Reading a nanobody interface with an acyl carrier protein

The target is an acyl carrier protein from Actinomycetes, one of the small proteins that hold growing acyl chains during fatty acid and polyketide synthesis. The site in question is a patch of helices and loops where acidic side chains lie beside nonpolar ones.

Target sequence: MSQHTQIALDKEELRSLIADVLELDVEEITDEADFAQDLDVDSLMALTIVVRLEKRYGVKLKEGDLKQVSSLDQVLQLLTDKRGAQAAS

Starting nanobody (VHH) sequence: DVQLVESGGGLVQAGGSLRLSCAASGFTIFFAMMYWGRQAPGKGREWVSGIIVFWDRTYYADSVKGRFTISRDNAKNTLYLQMNNLKPEDTALYYCARGLNFRSPPDYWGQGTQVTVSS

This is the structural model for those sequences.
Amino acid sequence: MSQHTQIALDKEELRSLIADVLELDVEEITDEADFAQDLDVDSLMALTIVVRLEKRYGVKLKEGDLKQVSSLDQVLQLLTDKRGAQAAS
Amino acid sequence: DVQLVESGGGLVQAGGSLRLSCAASGFTIFFAMMYWGRQAPGKGREWVSGIIVFWDRTYYADSVKGRFTISRDNAKNTLYLQMNNLKPEDTALYYCARGLNFRSPPDYWGQGTQVTVSS
């Protein structure tokens, strides 16, 4: 069993990753800020976040998951759920 | 190359239903903000409903909330408006539109499909 292929989930690292994609300061990404409504993220920027999350954290996100790529807290929960499901299978 | 082609309009009695379609080409609706608007004779354009397709988030004007449902079929690149419990006040040219977000003016509009609700 290799745990070395997965990066530990860290909220502040996730905040930095999202801030980098959006070209914002980390202070602008509050936990509950809605990417679409509060930060003016469009769908292409949101897809870029998805690609970076899949690459960084070793997860696969399906179309049904994409609605949760909507705030820092929602993304963290999504990644937590995905890693729980991957570990069980 | 962006085209939006509406269909499904017609004459219907009050209380009736219609389903409008908007076939999109030249872009994929999955990455778009899509809208339905309408224009009654002699009046300005009115925003009716919108969808942020990526997040599956729908929005409605108060005048249609509970009666109209926006939806889409991503595989057919088509937007829909299900209109139930139609009223004479719903009589208008209905058009779909594409925009950057649901609050900005659309950058492309269809030609529209006429809906006429008789009392």
């Amino acid at each position: 069993m290799s745990q070395h292929t997965q990066i530990a989930l860290d909220k502040e690292e996730l905040r930095s990753l999202i801030a980098d994609v959006l070209e914002l300061d980390v202070e602008e990404i509050t936990d509950e800020a809605d990417f679409a409504q509060d930060l003016d993220v469009d769908s292409l920027m949101a897809l870029t976040i998805v690609v970076r999350l899949e690459k960084r954290y070793g997860v696969k996100l399906k179309e049904g998951d994409l609605k949760q790529v909507s705030s820092l807290d929602q993304v963290l929960q999504l990644l937590t759920d995905k890693r729980g499901a991957q570990a069980a299978s | 190359d962006v085209q939006l082609v509406e269909s499904g309009g017609g004459l219907v009695q009050a209380g009736g239903s219609l389903r409008l379609s908007c076939a999109a080409s030249g872009f994929t609706i999955f990455f778009a903000m899509m809208y339905w608007g309408r224009q009654a004779p002699g009046k300005g354009r009115e925003w009716v409903s919108g969808i942020i397709v990526f997040w599956d988030r729908t929005y409605y004007a108060d005048s249609v909330k509970g009666r109209f449902t926006i939806s889409r079929d991503n595989a057919k690149n088509t937007l829909y408006l299900q209109m139930n419990n139609l009223k004479p006040e719903d009589t208008a040219l209905y058009y779909c539109a594409r925009g950057l977000n649901f609050r900005s003016p659309p950058d492309y509009w269809g030609q529209g499909t006429q809906v006429t609700v008789s009392s």

On the target, the site takes in much of the stretch from Asp34 to Leu47 and part of another from Glu63 to Ser70. The nanobody's binding loops are CDR1, CDR2 and CDR3, and its residues are numbered sequentially, not by an antibody scheme. All structures and binding effects here come from a computer model, not from experiment.

The first mutant is F31Y+Y59H, and it is predicted to bind worse than the start. In the starting binder, Phe31 of CDR1 rests against the target's Ser43, Leu44 and Leu47, while Tyr59 of CDR2 hydrogen-bonds to the target's Gln37. The substitutions add a hydroxyl near leucines and shorten a hydrogen-bonding side chain. Either could matter, but the mutant has no reliable modelled position to inspect. The start stays in place.

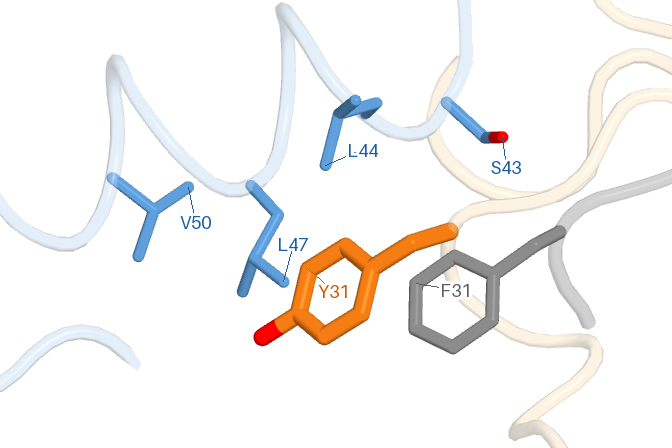
F31Y beside the target's Ser43, Leu44 and Leu47, with the old side chain in gray, the new one in orange and target residues in blue. In every panel, a dashed line is a polar contact in that particular model; the description keeps to bonds found in a majority of the models.

Next, L100R+N101S in CDR3 is predicted to strengthen binding. Neither old residue holds a steady contact. Now Arg100 forms a salt bridge with the target's Asp42, and Ser101 lies against that aspartate while hydrogen-bonding to the target's Asp40. The binder's Arg103 also picks up hydrogen bonds to Asp40 and the backbone of Gln37. A positive charge and a small hydroxyl seem well suited to this acidic loop, and both are carried forward.

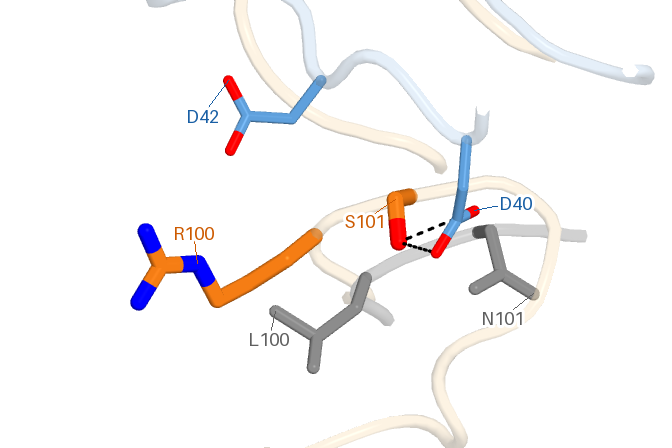
L100R and N101S with the target's Asp40 and Asp42.

Adding V53S+R103K has a positive predicted effect. Binder position 53, in CDR2, has no steady contact before or after. In CDR3, Lys103 keeps arginine's hydrogen bonds to the target's Asp40 and Asp38 backbone but drops the one to Gln37. Elsewhere the binder's Phe54 gains contact with the target's Leu47, while its Trp55 stops packing against Val69 and its Asp56 loses a salt bridge to Lys67. These mixed changes do not explain the gain, but this becomes the best design so far.

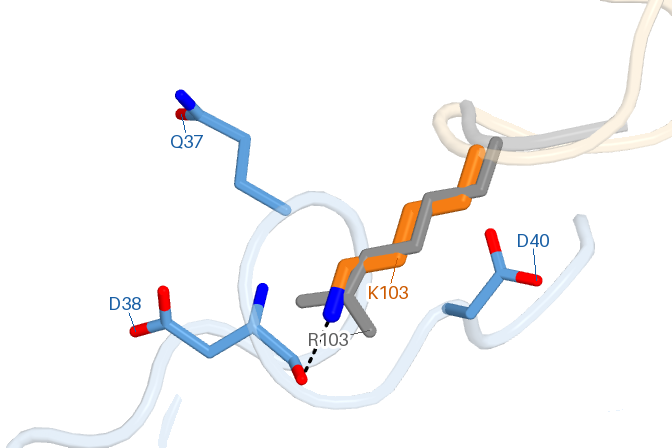
R103K alongside the target's Gln37, Asp38 and Asp40.

W55F+R100Y is predicted to bind far worse than that design. The binder's Trp55, in CDR2, sits among the target's Ala36, Val41, Ala46, Lys67 and Ser70 and hydrogen-bonds to the backbone of Val69. Phenylalanine is smaller and lacks the ring NH, and tyrosine at 100 has no charge to pair with the target's Asp42. The model cannot place the mutant reliably, and the two effects cannot be separated.

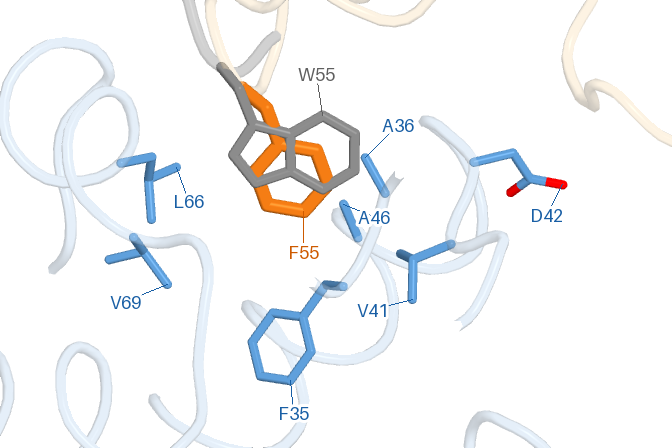
W55F among the target's Ala36, Val41, Ala46 and Val69.

Y59N, alone in CDR2, is predicted to weaken binding. Tyrosine hydrogen-bonds to the target's Gln37, whereas asparagine makes no lasting contact. The binder's Trp55 gains a contact with the target's Ser43, and its Arg100 no longer packs against Asp42. Asparagine can form hydrogen bonds too, so the likely problem is its shorter reach. Tyr59 stays.

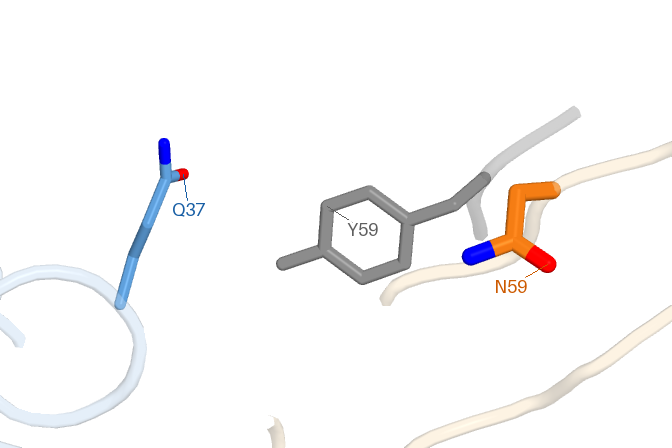
Y59N and the target's Gln37.

For Y59Q+K103A, the predicted effect is strongly negative. The binder gives up the tyrosine that meets the target's Gln37, along with the lysine that lies against Asp40 and bonds to the Asp38 backbone. Alanine could in principle keep a main-chain hydrogen bond, but it brings no charge to this acidic stretch. No dependable complex emerges to show which loss matters more.

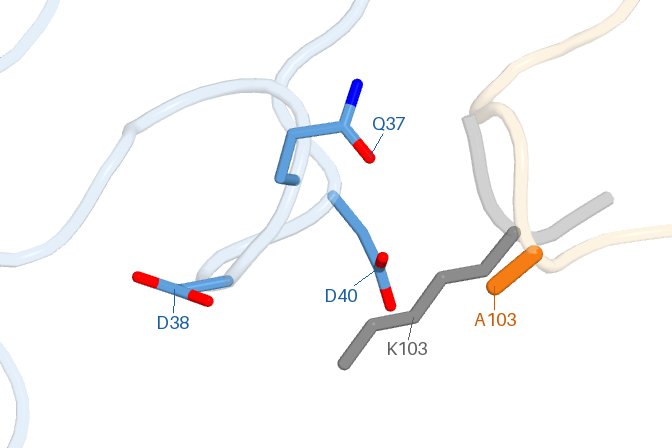
K103A near the target's Gln37, Asp38 and Asp40.

F31L+S101D is predicted to weaken binding greatly. Leucine replaces the flat CDR1 ring that covers the target's Ser43, Leu44 and Leu47. Aspartate puts a negative charge where the binder's Ser101 touches the target's Asp40 and Asp42. Repulsion is a reasonable guess, though the mutant's placement is uncertain and the lost ring may contribute.

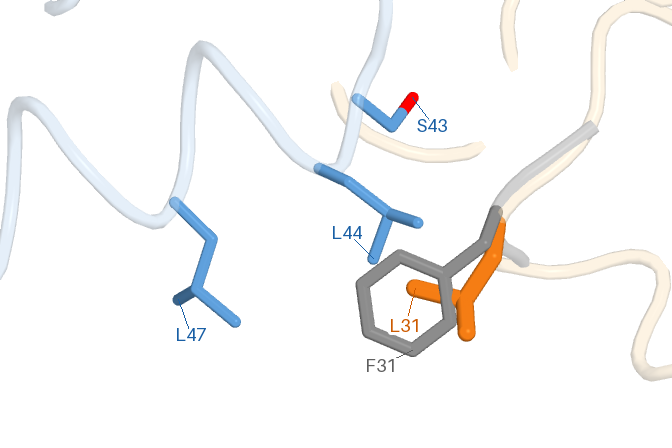
F31L laid onto the earlier design's pose, with the target's Ser43, Leu44 and Leu47.

R100L+S101N restores the starting residues at these CDR3 positions and is predicted to bind far worse. Leu100 only grazes the target's Asp42, with no salt bridge, and Asn101 hardly reaches Asp40. The binder's Lys103 also loses its backbone hydrogen bond to Asp40. This mirrors the earlier gain and suggests that Arg100 and Ser101 together help seat the neighbouring part of the loop. Both are retained.

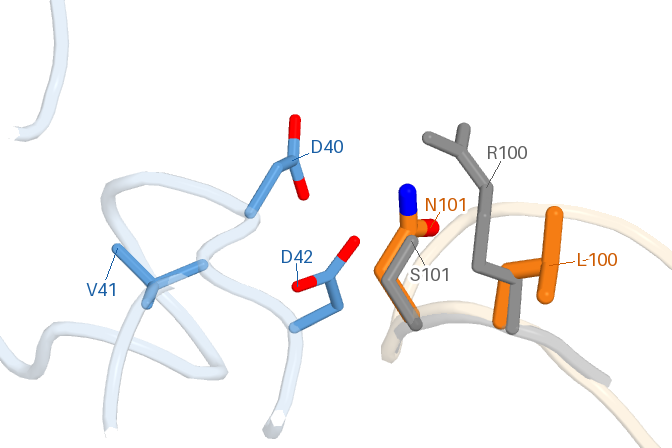
R100L and S101N beside the target's Asp40, Val41 and Asp42.

The single CDR2 substitution R57Y has a large negative predicted effect. The binder's Arg57 forms a salt bridge with the target's Asp34, which a neutral tyrosine cannot reproduce. The model finds no convincing arrangement for the mutant. Since nothing else changes, the result belongs to this position, and the lost charge pair is the likeliest cause.

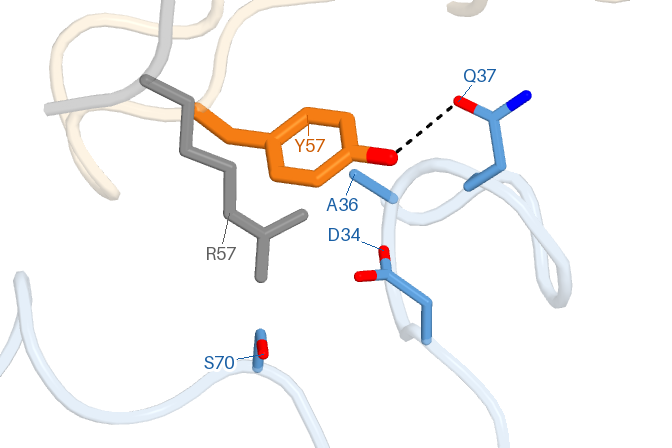
R57Y with the target's Asp34, Ala36, Gln37 and Ser70.

With W55L+S101N, the nanobody is predicted to bind much worse. Leucine is still hydrophobic, but it offers less surface than Trp55 and has no side-chain donor for the target's Val69 backbone. Asparagine is bulkier than the serine tucked against the target's Asp40 and Asp42. The complex is too uncertain to assign the loss to either.

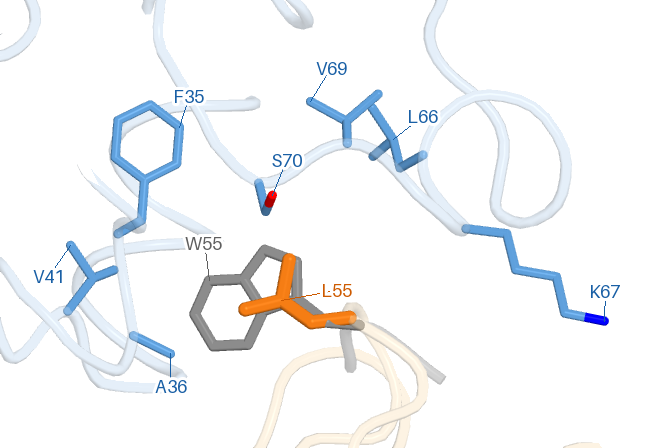
W55L amid the target's Ala36, Val41, Lys67, Val69 and Ser70.

I52L, in CDR2, is predicted to strengthen binding. Isoleucine only brushes the target's Ala36 and Ser43, and leucine only brushes Ala36. Meanwhile the binder's Phe31 loses contact with the target's Leu44, and its Phe54 with Leu47. The contacts do not account for the improvement, though moving the side chain's branch point may suit the loop's shape. Leu52 joins the best design so far.

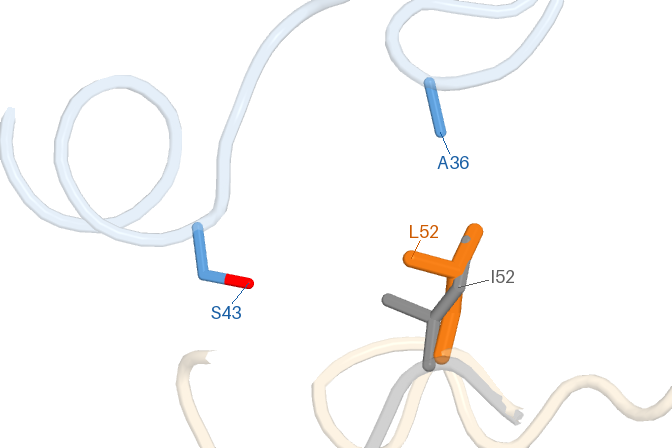
I52L next to the target's Ala36 and Ser43.

Against this updated design, the predicted effect of F54L+K103G is strongly negative. The binder's Phe54, in CDR2, lies across the target's helical residues Ser43, Ala46 and Leu66, a span that leucine may cover poorly. Glycine removes the lysine side chain beside the target's Asp38 and Asp40 and may loosen CDR3. Without a trustworthy structure of the mutant, both explanations remain open.

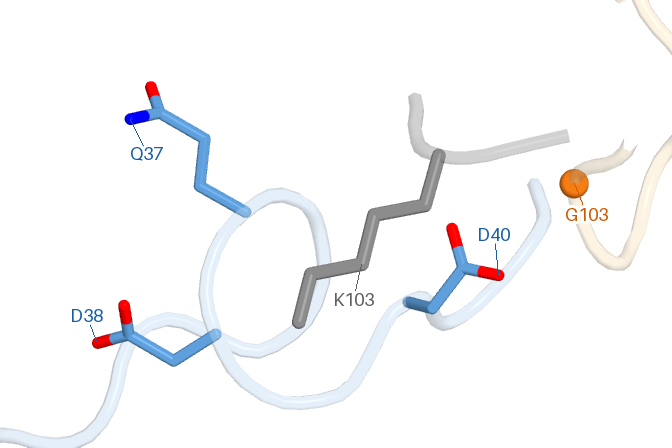
K103G laid onto the earlier design's pose, with the target's Gln37, Asp38 and Asp40.

F31L+R100E is predicted to bind far worse. The binder loses the ring that rests on the target's Ser43 and Leu47, and the arginine paired with the target's Asp42 becomes an acid. Like charges would be expected to repel, though the model settles on no clear binding position. Leucine, tyrosine and glutamate at 100 have each accompanied a large loss, always with a second substitution.

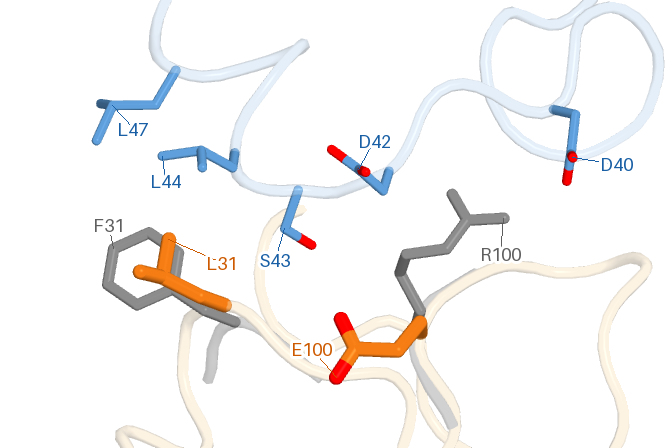
F31L and R100E with the target's Asp40, Asp42, Ser43 and Leu47.

A32G+L52P is predicted to weaken binding sharply. The binder's Ala32, in CDR1, scarcely meets the target's Ser43, and its Leu52 scarcely meets Ala36, so lost contacts explain little. Glycine frees the backbone while proline restricts it, and either could distort the loops that present the nearby aromatic residues. That is an inference, as the mutant cannot be positioned with confidence.

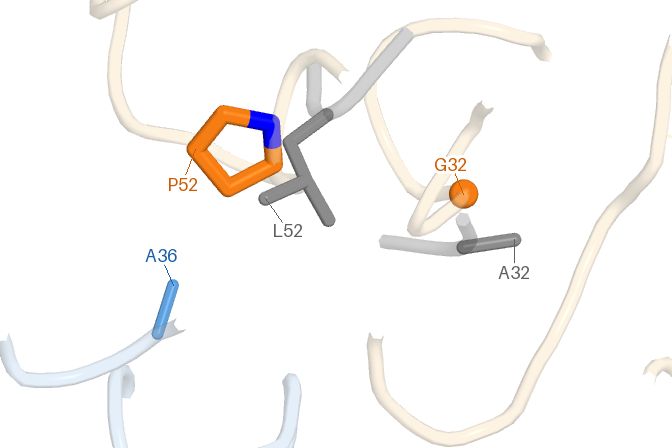
A32G and L52P with the target's Ala36.

On its own, W55Q has a strongly negative predicted effect. Glutamine can donate a hydrogen bond, as tryptophan does to the target's Val69 backbone, but it has no broad ring to set against Ala36, Val41 and Ala46. No reliable complex results. This mutant isolates binder position 55 and suggests that a donor alone is not enough there.

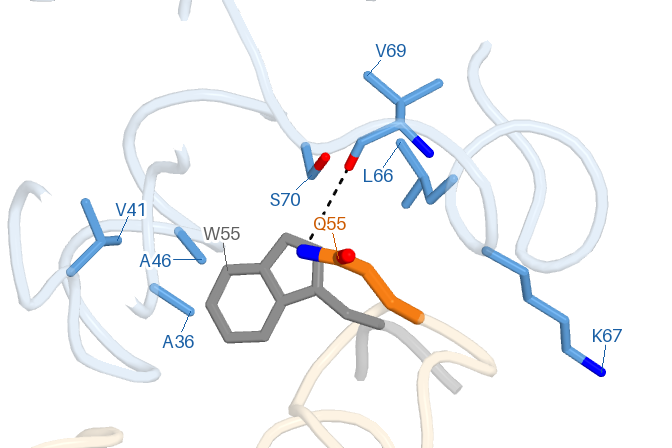
W55Q among the target's Ala36, Val41, Ala46 and Val69.

The mutant F31A+Y59N is predicted to bind much worse. Ala31 makes a backbone hydrogen bond to the target's Ser43, but the ring's packing against Ser43 and Leu47 is gone. Asn59 keeps neither tyrosine's hydrogen bond nor its packing with the target's Gln37. Y59N alone costs less in a nearly identical design, which suggests that removing the Phe31 ring adds to the damage.

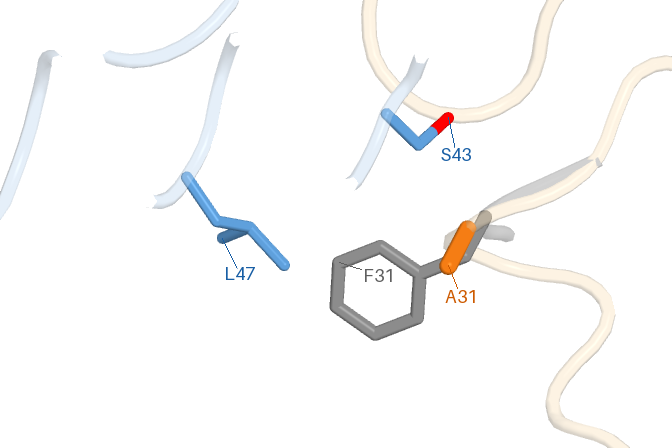
F31A beside the target's Ser43 and Leu47.

For F30I+W55Y, the predicted effect is negative and large. The binder's Phe30, in CDR1, leans on the target's Glu63 and Leu66, and isoleucine offers a shorter, branched shape. Tyrosine keeps an aromatic ring at 55, but it is smaller and its donor may miss the target's Val69 backbone. The modelled placement is unreliable, so neither substitution can be singled out.

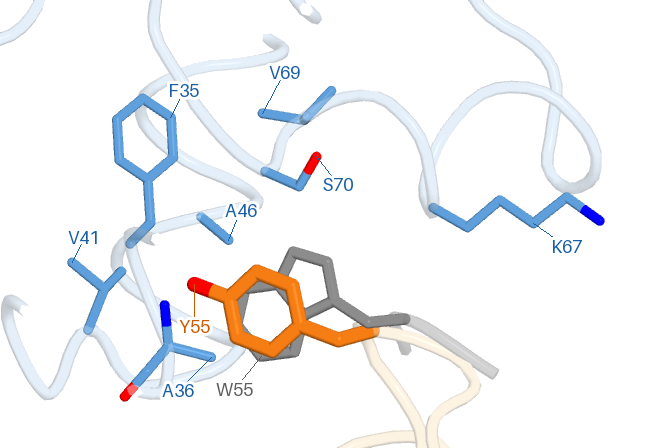
W55Y laid onto the earlier design's pose, with the target's Ala36, Val41, Ala46 and Val69.

F30R+F54W is predicted to weaken binding greatly. Both of these binder phenylalanines touch the target's Leu66. Arginine might pair with the target's Glu63, but it gives up a nonpolar ring, and tryptophan may be too large for the space by Ser43 and Ala46. The model offers no credible complex to test either idea, and neither substitution is kept.

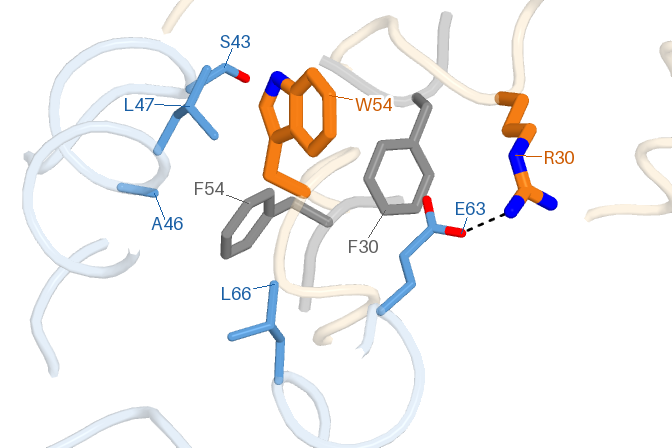
F30R and F54W with the target's Ser43, Ala46, Glu63 and Leu66.

The best design overall is the starting nanobody with I52L+V53S+L100R+N101S+R103K. It is predicted to bind far better than the start, and its interface is modelled with confidence.

Final sequence: DVQLVESGGGLVQAGGSLRLSCAASGFTIFFAMMYWGRQAPGKGREWVSGILSFWDRTYYADSVKGRFTISRDNAKNTLYLQMNNLKPEDTALYYCARGRSFKSPPDYWGQGTQVTVSS

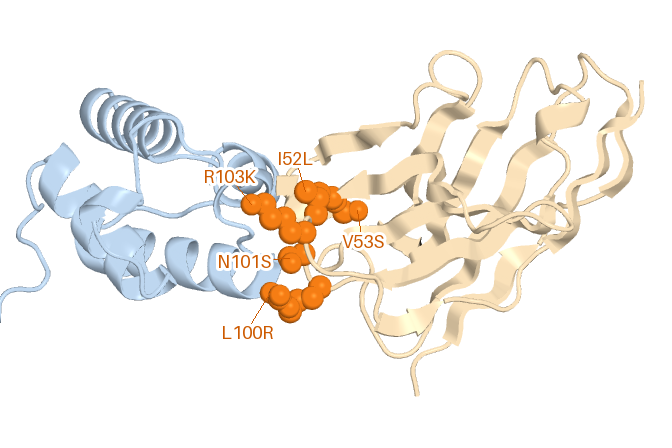
The whole final complex, with the target in pale blue, the binder in pale orange and the side chains that differ from the start as orange spheres.

The predictions favor a binder that covers the nonpolar part of this site with aromatic rings. Tryptophan at binder position 55 has the most direct support, combining broad packing around the target's Ala36, Val41 and Ala46 with a hydrogen bond to the Val69 backbone. Phenylalanines at 30, 31 and 54 cover the helical surface around the target's Ser43, Leu47 and Leu66, although the evidence for them comes from paired substitutions.

Around those rings, the predictions favor partners for the target's acidic and polar groups. The binder's Arg57 pairs with Asp34, and its Tyr59 reaches Gln37. In CDR3, Arg100 pairs with the target's Asp42, a small Ser101 bonds to Asp40, and the backbones of Phe102 and Lys103 engage Asp40 as well. Leucine is preferred to isoleucine at 52, despite making little contact.

The changes to avoid, on the same computed evidence, are shrinking Trp55, replacing Arg57 with a neutral ring and shortening Tyr59. Paired substitutions also argue against neutral or acidic residues at 100, aspartate or asparagine at 101, stripping the side chain from 103, replacing the interface phenylalanines, and putting glycine at 32 with proline at 52.